Nanobody design against a ribonuclease P protein

The surface this nanobody covers is a stretch of beta sheet, with flanking helices and loops, on the ribonuclease P protein component from Bacillota. It mixes aromatic, small polar and positively charged side chains.

Target sequence: MKQYESLKKSGDFSLVYHQGQSKANRQLVMYIRENGLGKNRLGISVSKKIGNSVVRHRLTRVIREVYRLNKEELIQGLDIVVIARGGAKGKGYEDLKGSFFHLAGLHKIVKK

Starting nanobody: DVQLQASGGGSVQAGGSLRLSCVASQNIVDWAPMGWYRQVPGSQRERVALIVDDKTIYAGSVEGRFTISRDNAKNSIYLQMNNLKPEDSAVYYCRADAETPYWGQGTQVTVSS

The predicted pose of the binder on its target:
Amino acid sequence: MKQYESLKKSGDFSLVYHQGQSKANRQLVMYIRENGLGKNRLGISVSKKIGNSVVRHRLTRVIREVYRLNKEELIQGLDIVVIARGGAKGKGYEDLKGSFFHLAGLHKIVKK
Amino acid sequence: DVQLQASGGGSVQAGGSLRLSCVASQNIVDWAPMGWYRQVPGSQRERVALIVDDKTIYAGSVEGRFTISRDNAKNSIYLQMNNLKPEDSAVYYCRADAETPYWGQGTQVTVSS
Repeated sequence: MKQYESLKKSGDFSLVYHQGQSKANRQLVMYIRENGLGKNRLGISVSKKIGNSVVRHRLTRVIREVYRLNKEELIQGLDIVVIARGGAKGKGYEDLKGSFFHLAGLHKIVKK
Repeated sequence: DVQLQASGGGSVQAGGSLRLSCVASQNIVDWAPMGWYRQVPGSQRERVALIVDDKTIYAGSVEGRFTISRDNAKNSIYLQMNNLKPEDSAVYYCRADAETPYWGQGTQVTVSS
């Protein structure tokens, strides 16, 4: 079972938002910031306007699974925050994987 | 292509208030990170305020005095600037981050003693 490291402290989220770079598409916003740790950490936020807690928890689980199964495709040393937007509502694994890696490509953080 | 139009700058005495507006030509405010930046001559633009989803982040020098907000129906963001100080004098720019950054034209804020 693949594991991943989470971005857990609110101060770490704030630092990524304050100092990081962002890209967005219709489904997701992605912030990245170099962390100096030699490893990646992921934070996930789902907009409250997308739906109730059941809908938001489902989106969180799907995005978490996209990252967990594909994280070896990314360069290391980044704090990554992914925010699900209205366009993510009702999307499944393959759509959200496509959206995630679209933004990762724009950030130039996908391994060659 | 997205155009951003910033307005609401002007001259005000120290302690006064101004409200800046930024209107986008397309429906971007609902989904893109948006922010206000400022620049004095000879310096780099600095981030003053950011709004992303439900979260707002401020530069320490303006926290408690400035408030960023958005109105999705008007496709606009705002910066309410209270208790203005002479050091807040700058050209203020709005910015939107999509697949590429979009910048508004600047609006001058001048705060006199």

Numbering runs sequentially along each chain rather than by an antibody scheme, and every replacement is in the nanobody. All structures here are computed, and each outcome reflects a model's rating of the interface rather than a measurement. Each round is made on, and compared with, the working design, meaning the best so far.

The first round is p.Asp53Tyr in CDR2, where the aspartate hydrogen-bonds to target Ser47. Predicted affinity decreases sharply, and no reliable binding arrangement emerges. A bulky, neutral ring probably suits this polar site, near target Arg85, less well than a small acid.

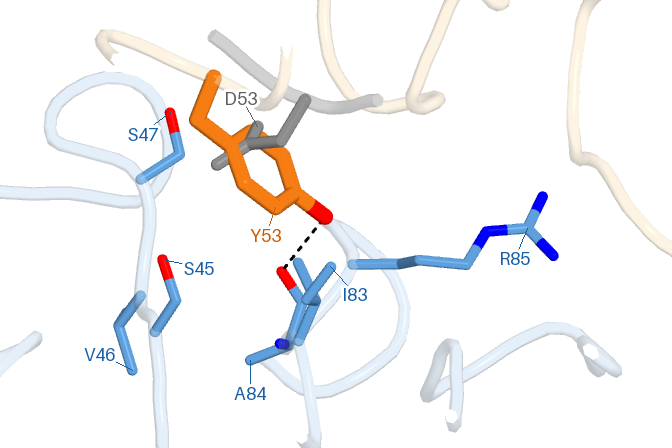
p.Asp53Tyr near target Ser47, Ile83 and Arg85, with the old side chain gray, the new one orange and target residues blue. Throughout, dashed lines are the polar contacts of just the one model drawn; a bond that most other predictions lack is treated as absent in the text.

Next comes p.Leu50Trp + p.Pro101Tyr. Leu50 in CDR2 lies against target Tyr17 and Tyr31, while Pro101 in CDR3 has no lasting contact. The pair is far superior by the score and becomes the working design. Trp50 hydrogen-bonds to target Tyr31, and Tyr101 bonds to the backbone of target Ser22 while resting on Lys23. Both rings offer broad surfaces and a hydrogen-bond donor, so either or both could be responsible.

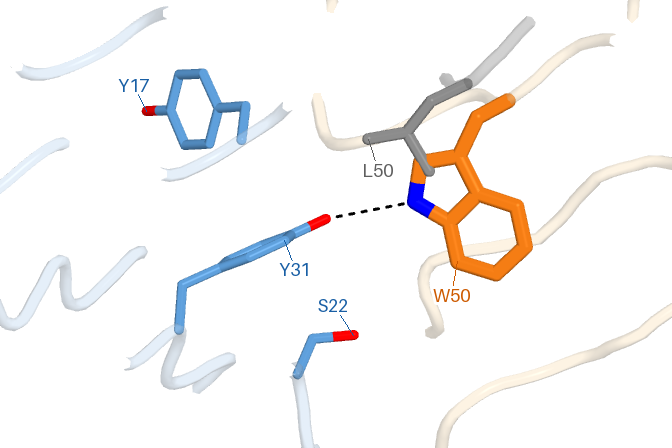
p.Leu50Trp with target Tyr17, Ser22 and Tyr31.

Round three combines p.Trp31Gly + p.Asp53Asn + p.Ile57Ser + p.Tyr101Phe. Trp31 in CDR1 covers target Ala24, Asn25 and Arg26, and Ile57 in CDR2 meets target Tyr17 and His18. Asp53 by now also touches target Ile83 and forms a salt bridge with Arg85, while Tyr101 holds its backbone bond. The set is predicted to be severely damaging. The model cannot place the binder with confidence, plausibly because packing surface, a charge and a hydroxyl disappear together.

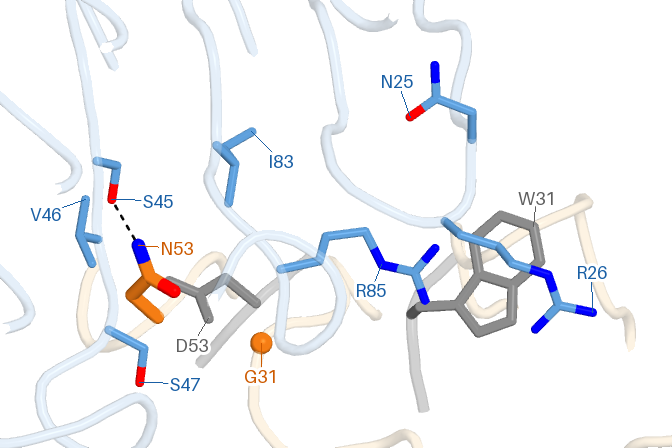
p.Asp53Asn and p.Trp31Gly with target Asn25, Arg26, Ser47 and Arg85.

In p.Asp53Ala + p.Ala98Leu, the acid facing target Ser47 and Arg85 changes along with a CDR3 residue that pairs backbone to backbone with target Ala24. The variant is inferior by the score. Ala53 only grazes target Ile83. Leu98 keeps the backbone bond, though binder Glu99 loses its own to Ala24 and its contact with target His102. Removing the salt bridge and hydrogen bond at 53 is a likely cost.

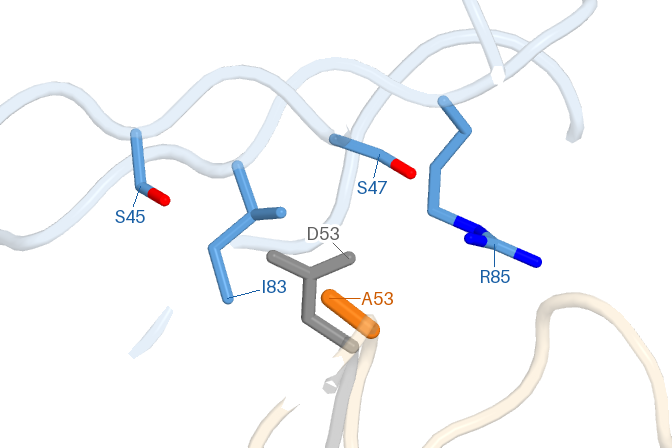
p.Asp53Ala with target Ser47, Ile83 and Arg85.

The fifth round, p.Lys55Ile + p.Ile57Val, alters two CDR2 residues lying on target Tyr17, the second also on His18. Predicted affinity is essentially unchanged, and neither replacement is kept. Both contacts persist, and the backbone of binder Tyr58 gains a bond to target His18. This patch seems to accept various nonpolar shapes.

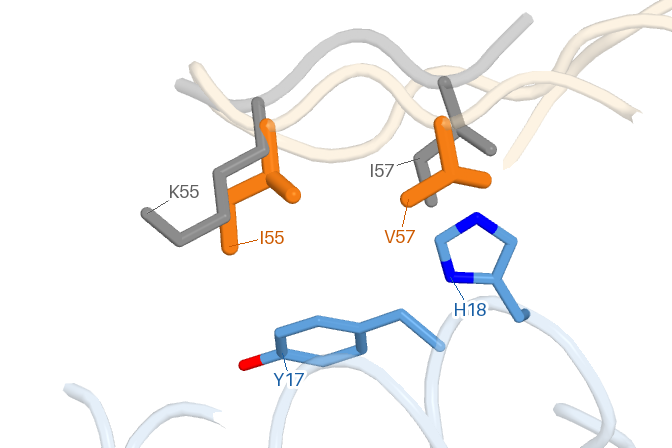
p.Ile57Val and p.Lys55Ile with target Tyr17 and His18.

With p.Trp31Asp + p.Asp97Leu, the ring over target Ala24 to Arg26 changes, as does the CDR3 aspartate that hydrogen-bonds to target Ser22. This is predicted to destabilize the complex greatly, leaving no dependable model of it. Aspartate cannot cover the area of a tryptophan, and a leucine side chain cannot hydrogen-bond, so either may be at fault.

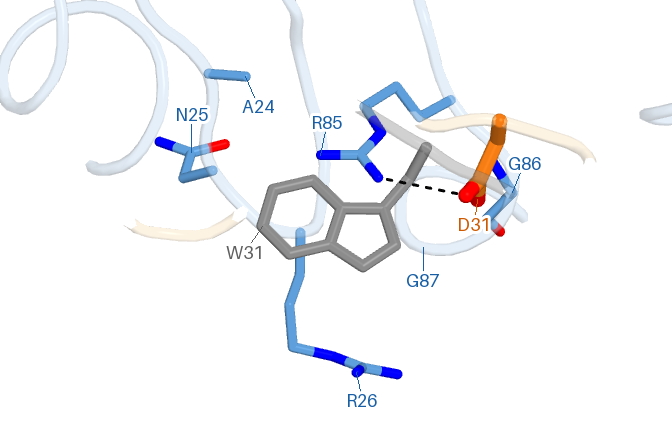
p.Trp31Asp with target Ala24, Asn25, Arg26 and Arg85.

Round seven is p.Asp53Thr + p.Asp54Asn + p.Ile57Met + p.Asp97Phe. The old residues meet target Ser47 and Arg85, Lys49 (faintly), Tyr17 and His18, and Ser22, respectively. Predicted affinity decreases steeply, and the binder's placement is uncertain. Stripping three negative charges from a binder facing a basic surface is a plausible cause.

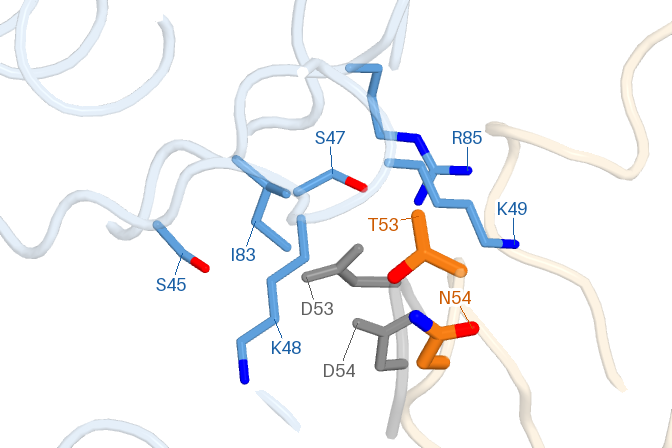
p.Asp53Thr and p.Asp54Asn, laid onto the earlier design's pose, near target Ser47, Lys49 and Arg85.

Then p.Asp53Ala + p.Tyr101Pro replaces the partner of target Ser47 and Arg85 and the ring on target Ser22 and Lys23. By the score, the result is far inferior. Ala53 contacts only target Ile83, and Pro101 holds nothing steadily. The drop exceeds that of round four, which suggests that Tyr101 contributes, although the variants also differ at 98.

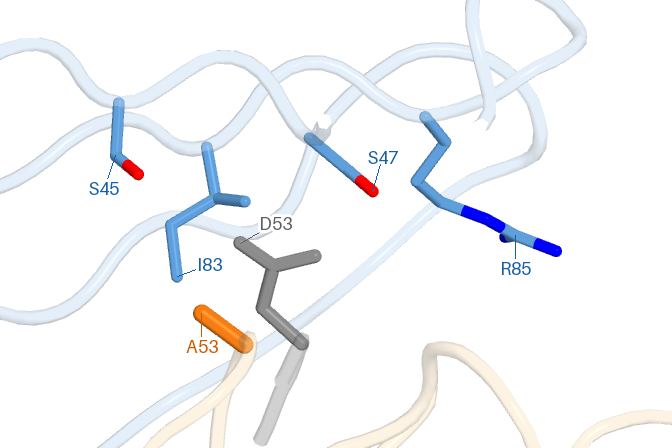
p.Asp53Ala beside target Ser47, Ile83 and Arg85.

The single replacement p.Glu99Asp shortens a CDR3 residue that bonds to the backbone of target Ala24 and leans on Asn25, His102 and Leu106. It is predicted to be tolerated, with no gain, and is not kept. Asp99 merely brushes target Lys23, Ala24 and Leu106, so the longer reach of glutamate appears to be worth little.

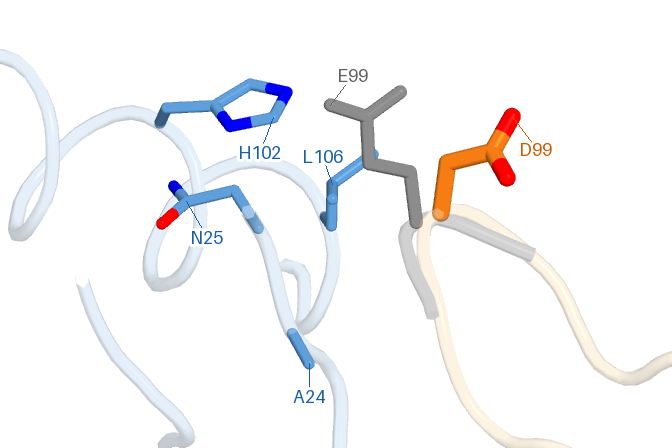
p.Glu99Asp with target Ala24, Asn25, His102 and Leu106.

Round ten makes p.Pro33Leu + p.Asp97Glu + p.Ala98Lys + p.Glu99Asp. Pro33 in CDR1 sits on target Val29, and the three CDR3 residues bond to target Ser22 and Ala24. The combination is predicted to be highly damaging. The binder shifts: Leu33 spreads over target Ser22, Val29 and Tyr31, and Glu97 still reaches Ser22, but the backbone bonds to Ala24 vanish and Asp53 leaves target Ser47. Larger side chains may be pushing the loops out of register.

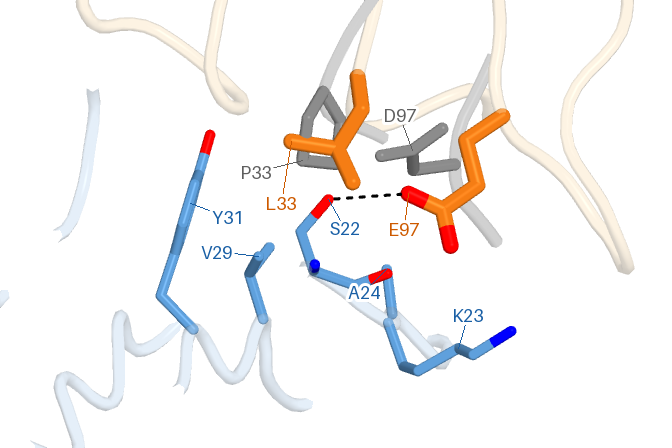
p.Pro33Leu and p.Asp97Glu with target Ser22, Val29 and Tyr31.

Taken alone, p.Pro33Ala trims the residue on target Val29. Predicted affinity decreases. Ala33 loses that contact and only skims target Ser22 and Tyr31, so a methyl group is probably too small for this nonpolar spot.

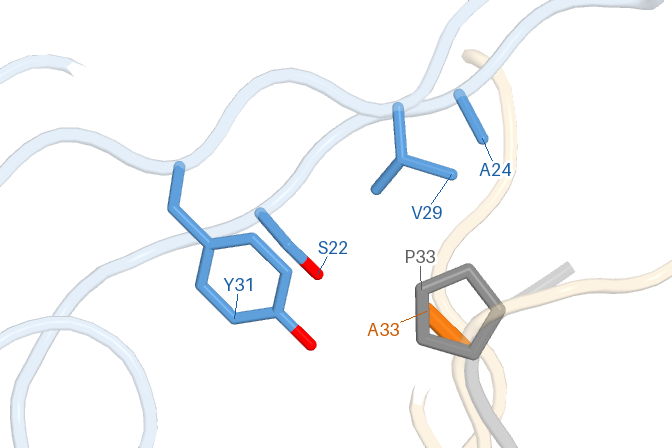
p.Pro33Ala with target Ser22, Val29 and Tyr31.

The twelfth round is p.Trp31Asp + p.Val52Trp + p.Asp97Tyr + p.Ala98Trp. Val52 in CDR2 rests on target Tyr31, and the others line the stretch from target Ser22 to Arg26. The variant is far inferior by the score and yields no trustworthy pose. Three new rings may crowd the interface while an established one is lost.

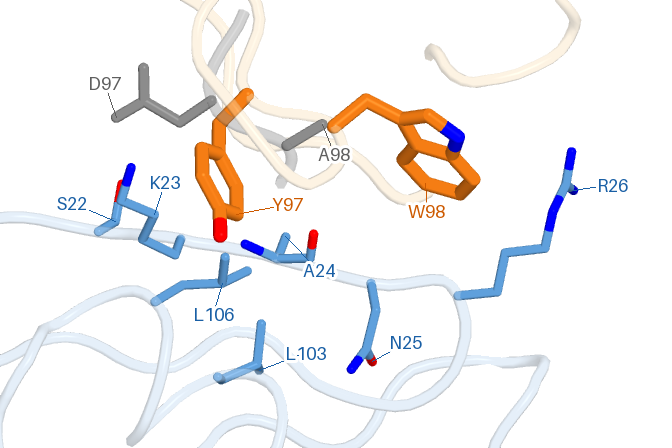
p.Asp97Tyr and p.Ala98Trp, laid onto the earlier design's pose, near target Ser22, Lys23 and Ala24.

In p.Val52Ile + p.Glu99Asp, the residue on target Tyr31 grows and the one reaching target His102 and Leu106 shrinks. Predicted affinity holds level, and the working design stands. Ile52 stays on Tyr31, and Asp99 again makes only glancing contacts. Position 52 apparently has room for one more carbon.

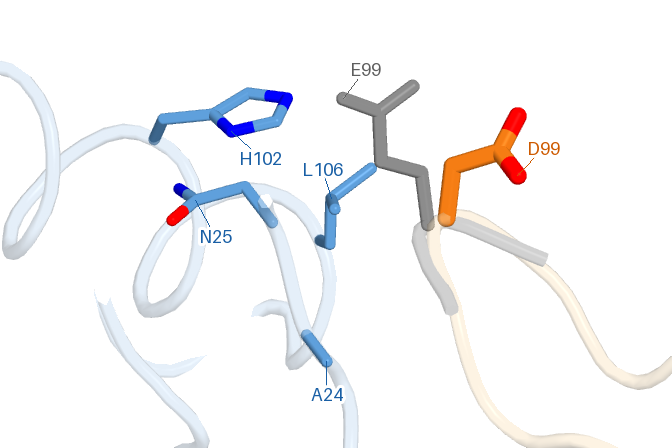
p.Glu99Asp beside target Ala24, Asn25, His102 and Leu106.

Now p.Ala98Leu is made by itself, at the backbone link to target Ala24. It is predicted to stabilize the complex and is carried forward. The link remains, while binder Pro33 gains contact with target Ser22 and binder Val52 with target Tyr17. Leucine gains no contact of its own, so the benefit may come from subtly reseating the binder. This also points to p.Asp53Ala as the liability in round four.

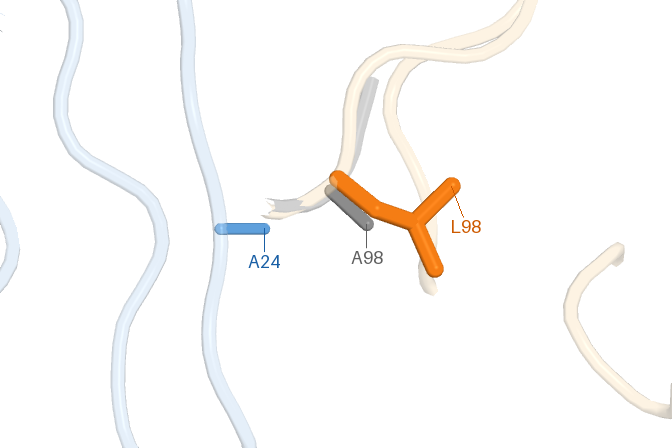
p.Ala98Leu with target Ala24.

Round fifteen, p.Asp97Ser, changes only the hydrogen-bond partner of target Ser22. Predicted affinity decreases markedly. Ser97 keeps the same contacts, so these do not explain the loss. Elsewhere, Trp50 loses its bond to target Tyr31, and Glu99 its hold on target Ala24 and His102. The carboxylate may help shape CDR3 or complement the target's positive charge.

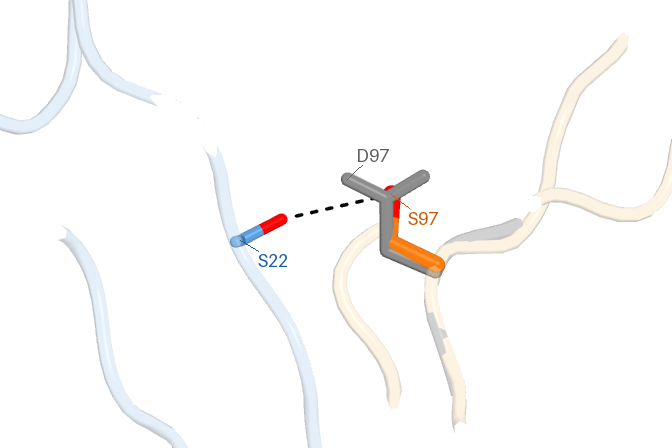
p.Asp97Ser with target Ser22.

Next is p.Pro33Ala + p.Asp97Met + p.Glu99Tyr + p.Tyr101Gln. Pro33 now touches target Ser22, Val29 and Tyr31, and the CDR3 residues engage target Ser22 to Ala24, with Glu99 also on His102 and Leu106. The set is predicted to destabilize the complex strongly. The binder moves, bringing Met97 and Tyr99 to target Gln21 and Ala33 to Tyr31, while Gln101 finds no steady partner. The new contacts apparently cannot compensate for the old CDR3 arrangement.

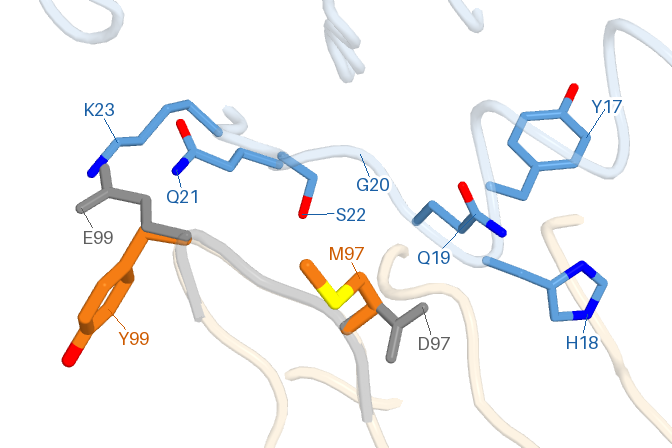
p.Glu99Tyr and p.Asp97Met, with the old binder laid onto the new pose, near target Gly20, Gln21 and Ser22.

With p.Val52Tyr + p.Tyr101Gln, one change falls against target Tyr17 and Tyr31, the other against target Ser22 and Lys23. The pair is predicted to be very damaging. Tyr52 retains only Tyr17, Gln101 has no stable contact, and binder Glu99 comes away from target His102 and Leu106. Crowding at 52 and the missing ring at 101 are both plausible causes.

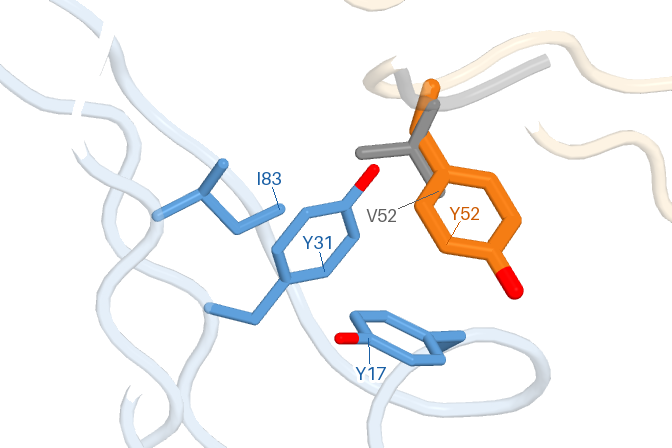
p.Val52Tyr with target Tyr17, Tyr31 and Ile83.

Round eighteen is p.Pro33Val + p.Ile57Phe + p.Tyr58Ala + p.Leu98Ala. Pro33 lies on target Ser22, Val29 and Tyr31, and Ile57 on target Tyr17 and His18. Tyr58 and Leu98 bond through their backbones to target His18 and Ala24, respectively. The set is predicted to be advantageous and becomes the working design. Val33 covers Val29 and Tyr31, Phe57 meets Tyr17 and His18, Ala58 scarcely reaches His18, and Ala98 keeps its bond. Trp50 exchanges its bond to target Tyr31 for one to the Tyr17 backbone. Better nonpolar and aromatic packing may explain the gain, but no single replacement can be credited.

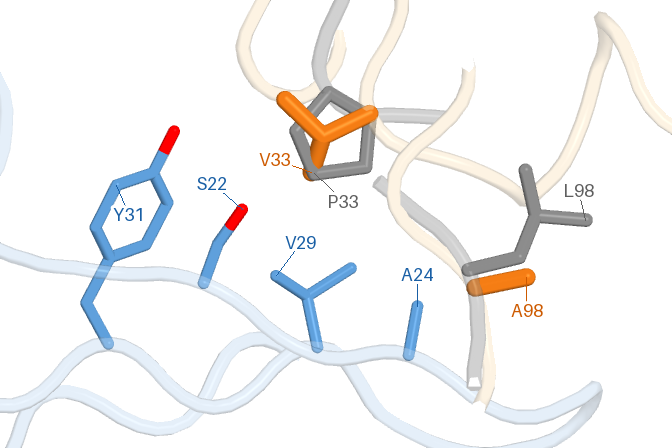
p.Pro33Val and p.Leu98Ala with target Ser22, Ala24, Val29 and Tyr31.

This design is the best overall, far superior to the start by the score and with a confidently modelled interface. It carries p.Pro33Val + p.Leu50Trp + p.Ile57Phe + p.Tyr58Ala + p.Pro101Tyr.

Final nanobody: DVQLQASGGGSVQAGGSLRLSCVASQNIVDWAVMGWYRQVPGSQRERVAWIVDDKTFAAGSVEGRFTISRDNAKNSIYLQMNNLKPEDSAVYYCRADAETYYWGQGTQVTVSS

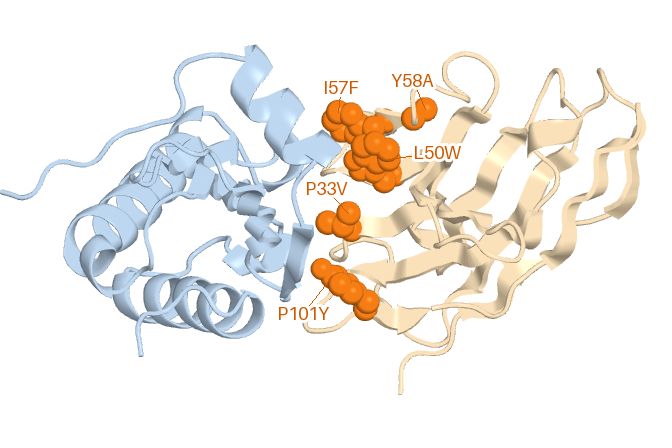
The final complex, with the target pale blue, the binder pale orange and side chains that differ from the start as orange spheres.

For this target, the predictions favor a nonpolar center flanked by acids. Binder Asp53 serves target Ser47 and Arg85, and binder Asp97 serves target Ser22; every variant replacing either is predicted to bind less well. Target Tyr17, His18, Val29 and Tyr31 suit rings at binder 50 and 57 and medium nonpolar side chains at 33 and 52, with framework Arg47 bonding to the target backbone. Trp31 and Tyr101 appear worth keeping, although neither was changed alone. Position 98 supplies a backbone bond to target Ala24 as alanine or leucine, and 99 accepts either acid. The predictions argue against neutralizing the two key aspartates, shrinking 33 to alanine, and combinations that put large rings at 52 or 97.